Designing a minibinder against an MmcQ/YjbR family DNA-binding protein

The target is a bacterial MmcQ/YjbR family DNA-binding protein.

Target sequence: MDDVQLERVRRLCLRFPEAWEKLSHGEPNFFTGKRVFTSFAGQYHEEGRAAIWVPAPPGDQEFLIEHQPEVFFKPPYVGHRGWVGIELERIDVEDLSDHIETAWRMIATKKLQKSYDLGEE

Starting minibinder sequence: MTEREELLRVLRRSRSPEAQEAIARRYGISLADFRRFMEEFDLPPPDGDEDEAAQDERLIAAFEAFVRANR

Computed backbone of the complex, before any changes:
Amino acid sequence: MDDVQLERVRRLCLRFPEAWEKLSHGEPNFFTGKRVFTSFAGQYHEEGRAAIWVPAPPGDQEFLIEHQPEVFFKPPYVGHRGWVGIELERIDVEDLSDHIETAWRMIATKKLQKSYDLGEE
Amino acid sequence: MTEREELLRVLRRSRSPEAQEAIARRYGISLADFRRFMEEFDLPPPDGDEDEAAQDERLIAAFEAFVRANR
Repeated sequence: MDDVQLERVRRLCLRFPEAWEKLSHGEPNFFTGKRVFTSFAGQYHEEGRAAIWVPAPPGDQEFLIEHQPEVFFKPPYVGHRGWVGIELERIDVEDLSDHIETAWRMIATKKLQKSYDLGEE
Repeated sequence: MTEREELLRVLRRSRSPEAQEAIARRYGISLADFRRFMEEFDLPPPDGDEDEAAQDERLIAAFEAFVRANR
């Protein structure tokens, strides 16, 4: 179960320039260069529900939670920074991909974003 | 698994109410207080150069201070 969701997240994260994965305190984290843009919140000994934590634009955390509380939540430790948690079983791949890309664009340098945009043409 | 290792595992990775409640009971605070600590304490996102042991020490120290204030 968690392997399926982790592979889904890997696919969506590792497409970005300088993207790589590292375990941090037992959880996979996805970096662009030296900075994390997506943290996987594993389900070991939980209700079997995988999540990710991602940075979100100002105001988005509150908006998302208000309108889809079954999908979005305030994560521990970084929620006060505006990060949002996403229940992976409750979001389709298109929306998930959009949130991950938004997070990457908040974290990545302008050079990397330009490089990515040119490759997308 | 040591008591310290179990505390860190729950603080960092567990979303299990049962595991969180067990730790909260061990330290003499409510589950609600335990969860409030996790909601309020600022633990920066990891970076590629992080000193994991130093971050662990800060988290434990902050949790213990929180416990003393809320017991």

All structures and outcomes here are computed rather than measured, and reflect how a structure prediction model rates each mutant's interface.

The first mutant carries the binder loop change L43A and ranks lower than the starting design, which remains the baseline, meaning the best design so far. Leucine rests against target Y77. Alanine still touches that residue and adds a hydrogen bond between the backbones, but its methyl group is probably a poorer fit for the aromatic ring.

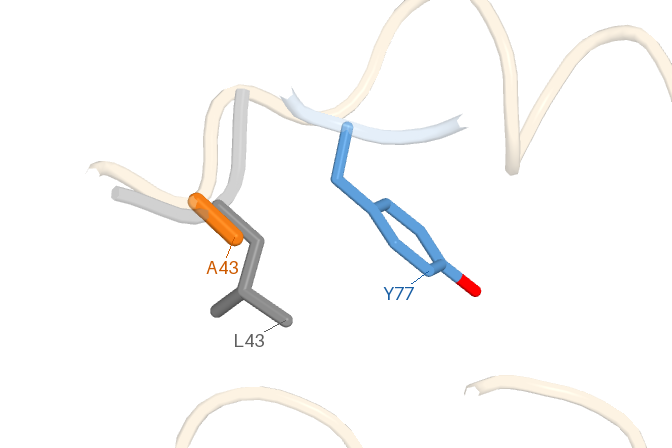
L43A beside target Y77, with the old side chain in gray, the new one in orange and the target in blue. These views use one predicted model apiece and draw its polar contacts as dashes; the text goes by what most predictions agree on, which may be fewer bonds.

Combining M38P, P46D and E50D is predicted to be damaging. In helix 3, P38 keeps the methionine's contacts with target P76 and Y77. In the following loop, position 46 trades target N29 for F31 and gains a hydrogen bond to S24, while position 50 swaps hydrogen bonds with target S24 and H25 for a salt bridge to K22. Proline may strain the helix, but no single change can be blamed.

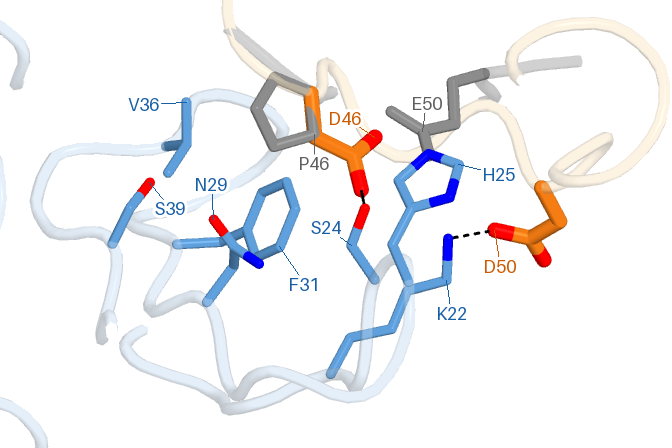
P46D and E50D among target K22, S24, H25, N29 and F31.

The mutant with R12S, F41I and D49Y ranks higher and becomes the baseline. Loop residue 49 gives up a salt bridge to target K34 and instead lies against W20, G33 and K34, a surface that plausibly suits an aromatic ring. In helix 1, S12 touches target H25 without the arginine's hydrogen bond, and loop residue I41 stays on target Y77. Binder R13 also gains a salt bridge to target E27. This comparison alone cannot say which change helps.

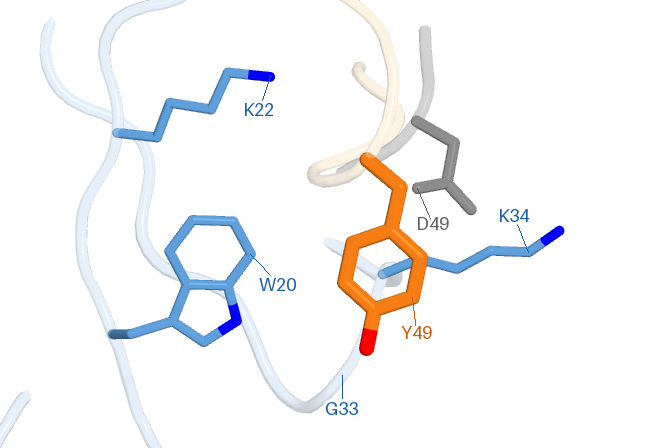
D49Y with target W20, K22, G33 and K34.

Y49D, which restores the aspartate, is predicted to be damaging. The salt bridge to target K34 returns, but the packing against target W20 and G33 disappears. Covering this patch appears to be worth more than pairing with the lysine's charge, so Y49 stays.

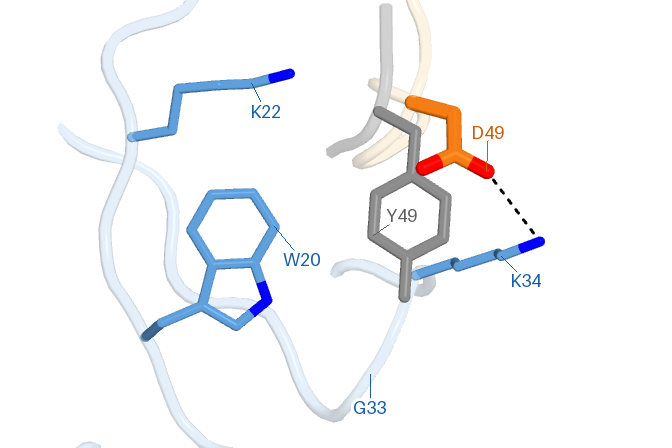
Y49D beside target W20, K22, G33 and K34.

Made together, the loop changes L43M, D47I and D51H rank far lower. M43 keeps its place on target Y77 and adds a backbone hydrogen bond there. I47, however, only grazes target K34, where the aspartate packs, and H51 loses a faint contact with target K22. Removing acidic residues near these lysines may be costly, though the effects are not separated.

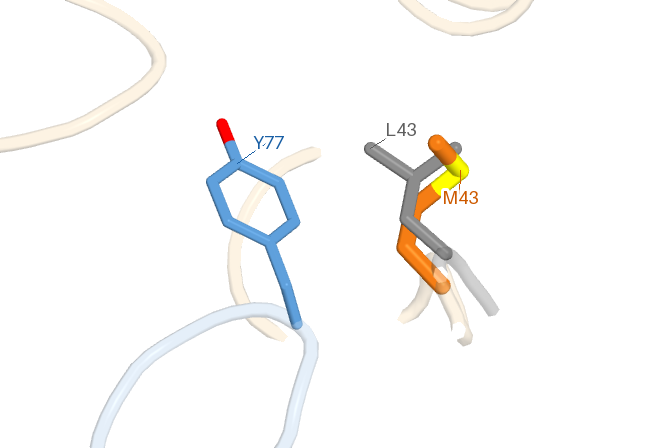
L43M next to target Y77.

L43A, Y49D and D56N in combination are predicted to be very damaging. A43 still meets target Y77 but loses a backbone hydrogen bond to target R81, and D49 replaces the tyrosine's broad packing with a salt bridge to target K34. In helix 4, N56 preserves the hydrogen bond to target H25. The changes at 43 and 49 each rank lower alone, so their costs may add up.

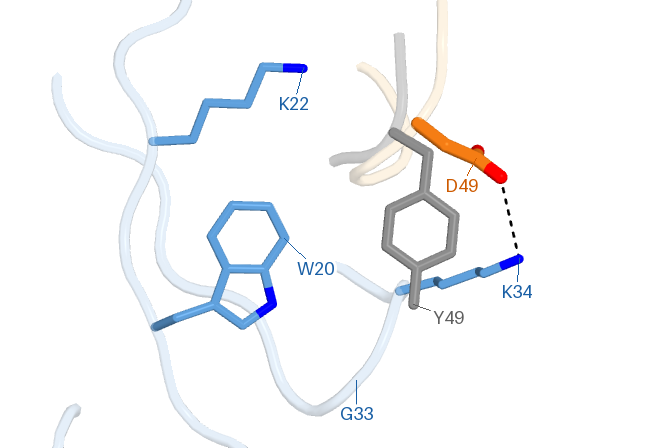
Y49D in the combined mutant, with target W20, K22, G33 and K34.

With Y49T, the design ranks lower. Threonine touches target K34 but not W20 or G33. Since a small neutral residue falls short just as aspartate does, the tyrosine's advantage probably comes from its reach and flat surface, beyond simply removing a charge.

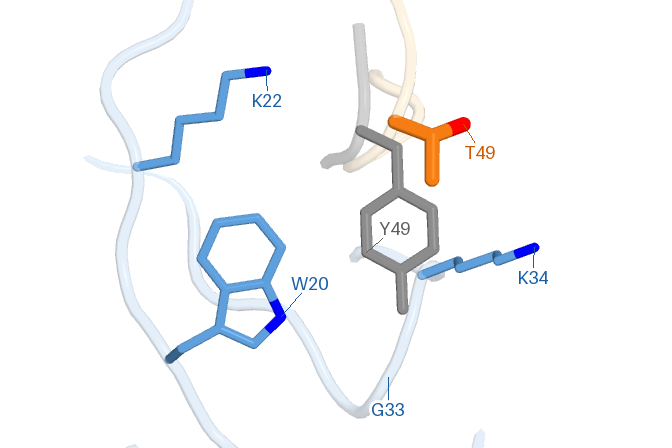
Y49T near target W20, K22, G33 and K34.

The loop changes R15N, L43G and Y49D together rank far below the baseline. Beforehand, binder R15 forms a salt bridge with target E87 and a hydrogen bond to the backbone of target R49, while binder L43 and Y49 cover the target's Y77 and W20 patches. The model cannot place this mutant reliably, so its contacts are unknown. Shortening all three side chains plausibly removes too much support.

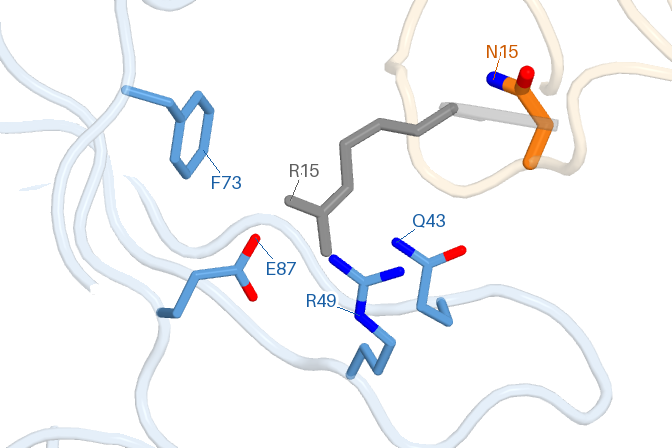
R15N, with the mutant laid onto the baseline's pose, near target Q43, R49, F73 and E87.

On its own, D56N is predicted to be tolerated, ranking about level with the baseline, which keeps D56. Both side chains hydrogen bond to target H25, so that contact seems not to need a charge. This also points to positions 43 and 49 as the likelier problems in the earlier combination containing D56N.

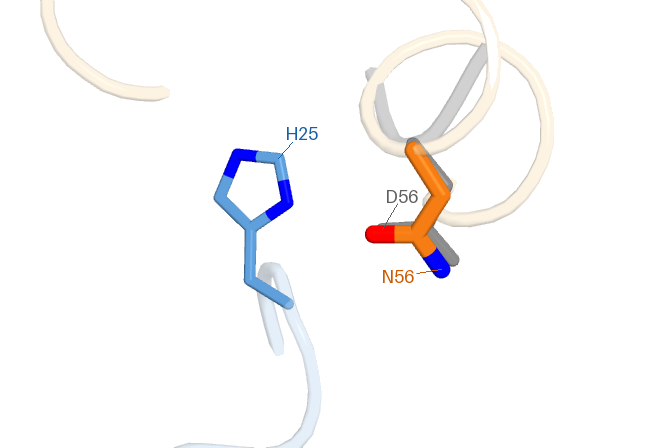
D56N beside target H25.

D47E is predicted to be strongly damaging. Glutamate keeps the charge and gains a backbone hydrogen bond to target K22, but loses the aspartate's packing against target K34. Nearby, binder P46 shifts from target F31 to V36, and binder Y49 leaves target W20. One extra methylene seems enough to disturb how the loop sits.

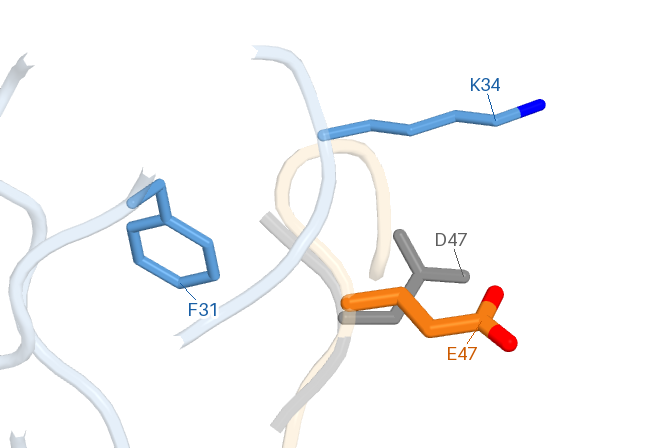
D47E with target F31 and K34.

A mutant bearing I41L, L43K and L59I ranks far lower. In the baseline, loop residues 41 and 43 and helix 4 residue 59 all gather around target Y77, with L59 also touching target H25. No dependable arrangement emerges for the mutant. A charged lysine in this nonpolar cluster is a reasonable suspect, although the other changes reshape it too.

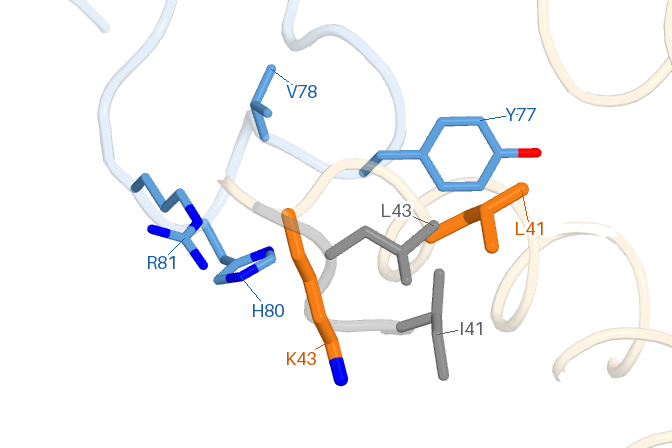
L43K and I41L near target Y77, V78, H80 and R81.

R9L, in helix 1, ranks about the same as the baseline and is not carried forward. Arginine only brushes target Y44, whereas leucine packs against it. The added contact brings no evident benefit, and the contacts do not show why.

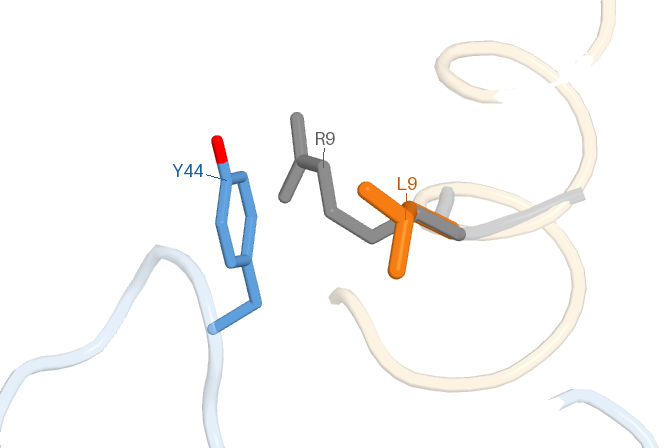
R9L next to target Y44.

The D47Y mutant ranks far lower. In place of the aspartate's packing against target K34, tyrosine makes only glancing contact with target K22, F31 and K34, and binder Y49 loses target G33. Taken with D47E, this suggests that the position suits a short side chain, whether or not a larger one keeps the charge.

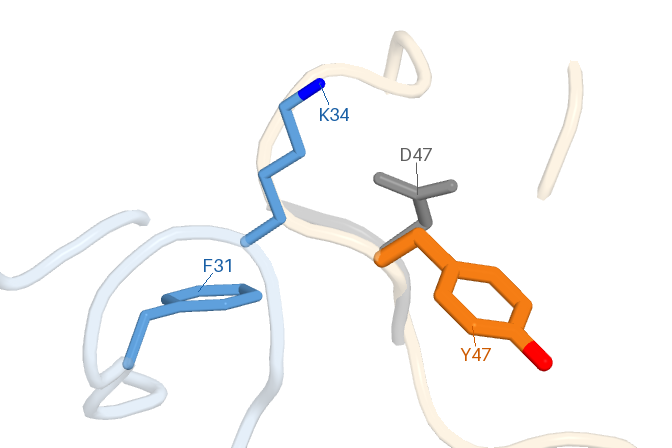
D47Y beside target F31 and K34.

In the same loop, P45G is predicted to be severely damaging. Proline sits against target R81 and W83, while glycine scarcely reaches R81, and binder L43 also loses its packing on target Y77. The proline ring probably supplies both a nonpolar surface and a stiff backbone, neither of which glycine offers.

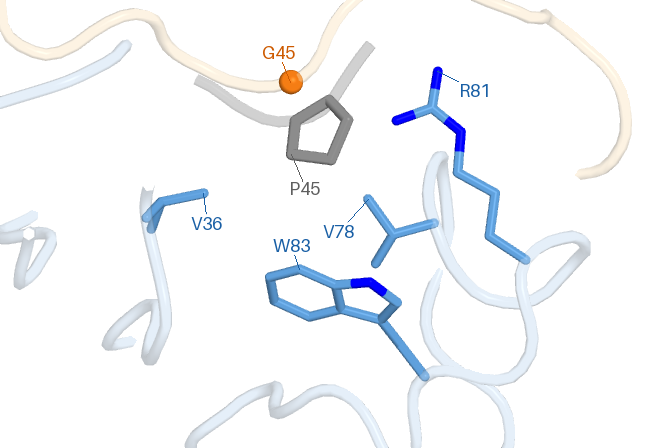
P45G among target V36, V78, R81 and W83.

With L11V, G48N and E52I, the design ranks far lower. In the baseline, the backbone of helix 1 residue L11 hydrogen bonds to target Y77, and that of loop residue G48 to target K22 and K34. Binder E52, in helix 4, lies along target L23, S24 and H25 and bonds to the backbone of H25 and G26. The mutant's placement is too uncertain to interpret. Isoleucine cannot make side-chain hydrogen bonds, and the loop may need glycine's flexibility, but neither idea is tested alone.

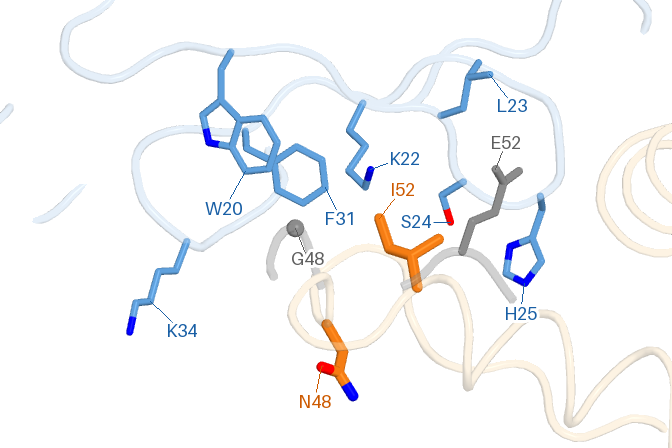
E52I and G48N with target K22, L23, S24, H25 and K34.

Together, S12E, M38A and I41F are predicted to be highly damaging. E12 still touches target H25. A38 keeps its contacts with target Y77 but no longer reaches P76, and F41 only skims Y77. Thinner packing on this target loop could explain the drop, as could a larger, charged residue at 12.

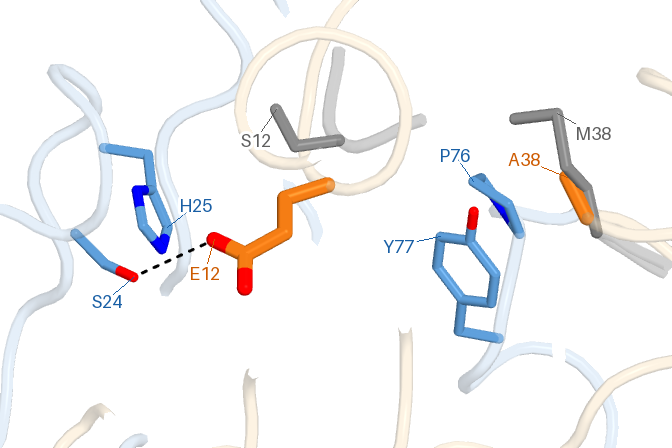
S12E and M38A near target S24, H25, P76 and Y77.

I41F alone is predicted to be advantageous, and the baseline takes back the starting phenylalanine. Both residues pack against target Y77, though an aromatic ring may fit it better when M38 is present. Elsewhere, binder L8 now meets target H25, and binder R13 exchanges its salt bridge with target E27 for hydrogen bonds to the backbone of E27 and P28. The previous mutant's drop therefore probably involves S12E or M38A.

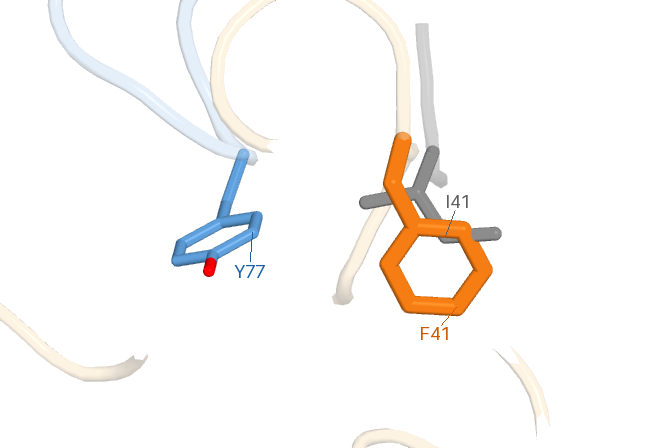
I41F beside target Y77.

On this new baseline, Y49D again ranks lower. Aspartate pairs with target K34 but gives up W20 and G33, and binder G48 loses its backbone hydrogen bond to target K22. The preference for tyrosine holds with either residue at 41.

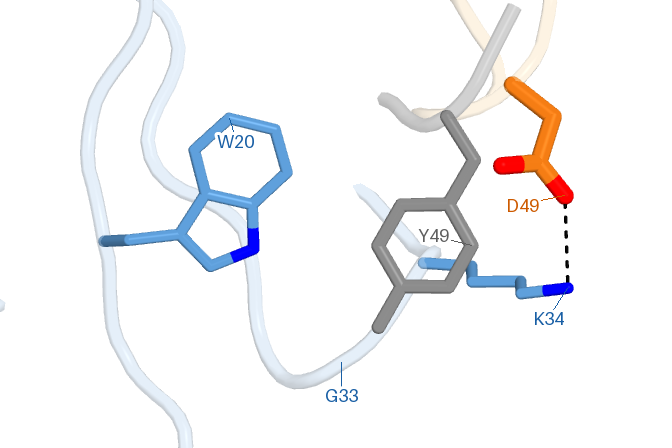
Y49D with target W20, G33 and K34.

S12R, a return to the starting arginine, ranks far lower. Arginine adds a hydrogen bond to target H25, but binder L8 loses its contact with that histidine, and binder R13 loses its bonds to the backbone of target E27 and P28. The small serine may let its neighbors settle against the target, which would also fit the result for the mutant containing S12E.

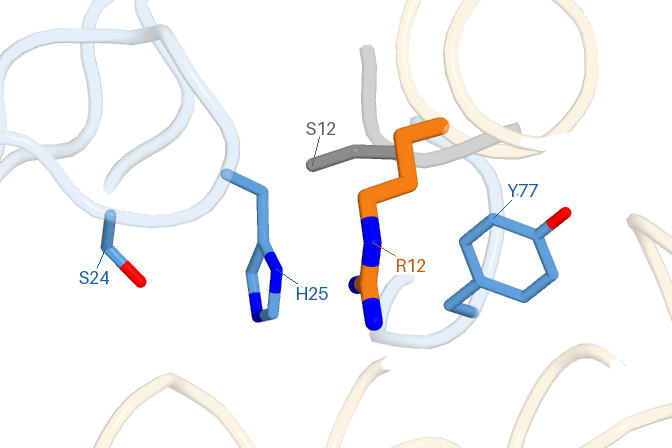
S12R near target S24, H25 and Y77.

The best design overall is the baseline produced by I41F alone. It differs from the start only by R12S and D49Y, ranks far higher, and has a confidently predicted interface.

Final sequence: MTEREELLRVLSRSRSPEAQEAIARRYGISLADFRRFMEEFDLPPPDGYEDEAAQDERLIAAFEAFVRANR

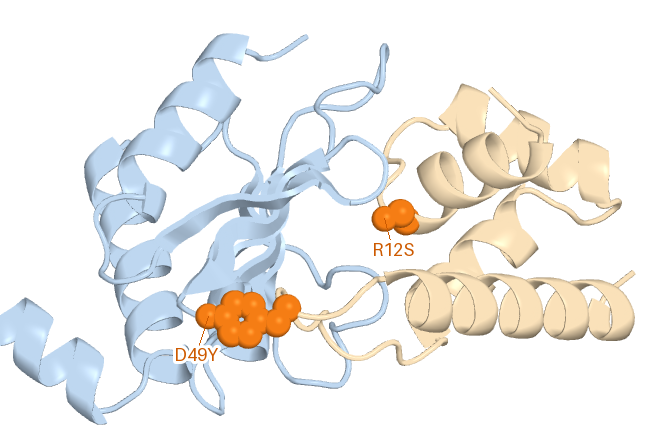
The whole final complex, with the target in pale blue, the binder in pale orange and the side chains changed by R12S and D49Y as orange spheres.

The predictions favor a binder that surrounds target Y77 with nonpolar side chains: phenylalanine at 41 and leucine at 43, supported by M38 and L59, which are changed only in combinations. Along the binder's loop, they favor proline at 45 against target R81 and W83, a short aspartate at 47 against target K34, and tyrosine at 49 across target W20, G33 and K34. Near target H25, they prefer a small serine at binder position 12 and accept either aspartate or asparagine as the hydrogen-bonding residue at 56. The best design also keeps R15 paired with target E87, G48 bonded to target K22 and K34, and E52 bonded to target S24, although their separate contributions are untested.

The changes to avoid, by these predictions, are arginine at 12, larger residues at 47, and small residues at 43, 45 or 49. An added salt bridge or hydrogen bond does not appear to compensate when the surrounding packing is lost.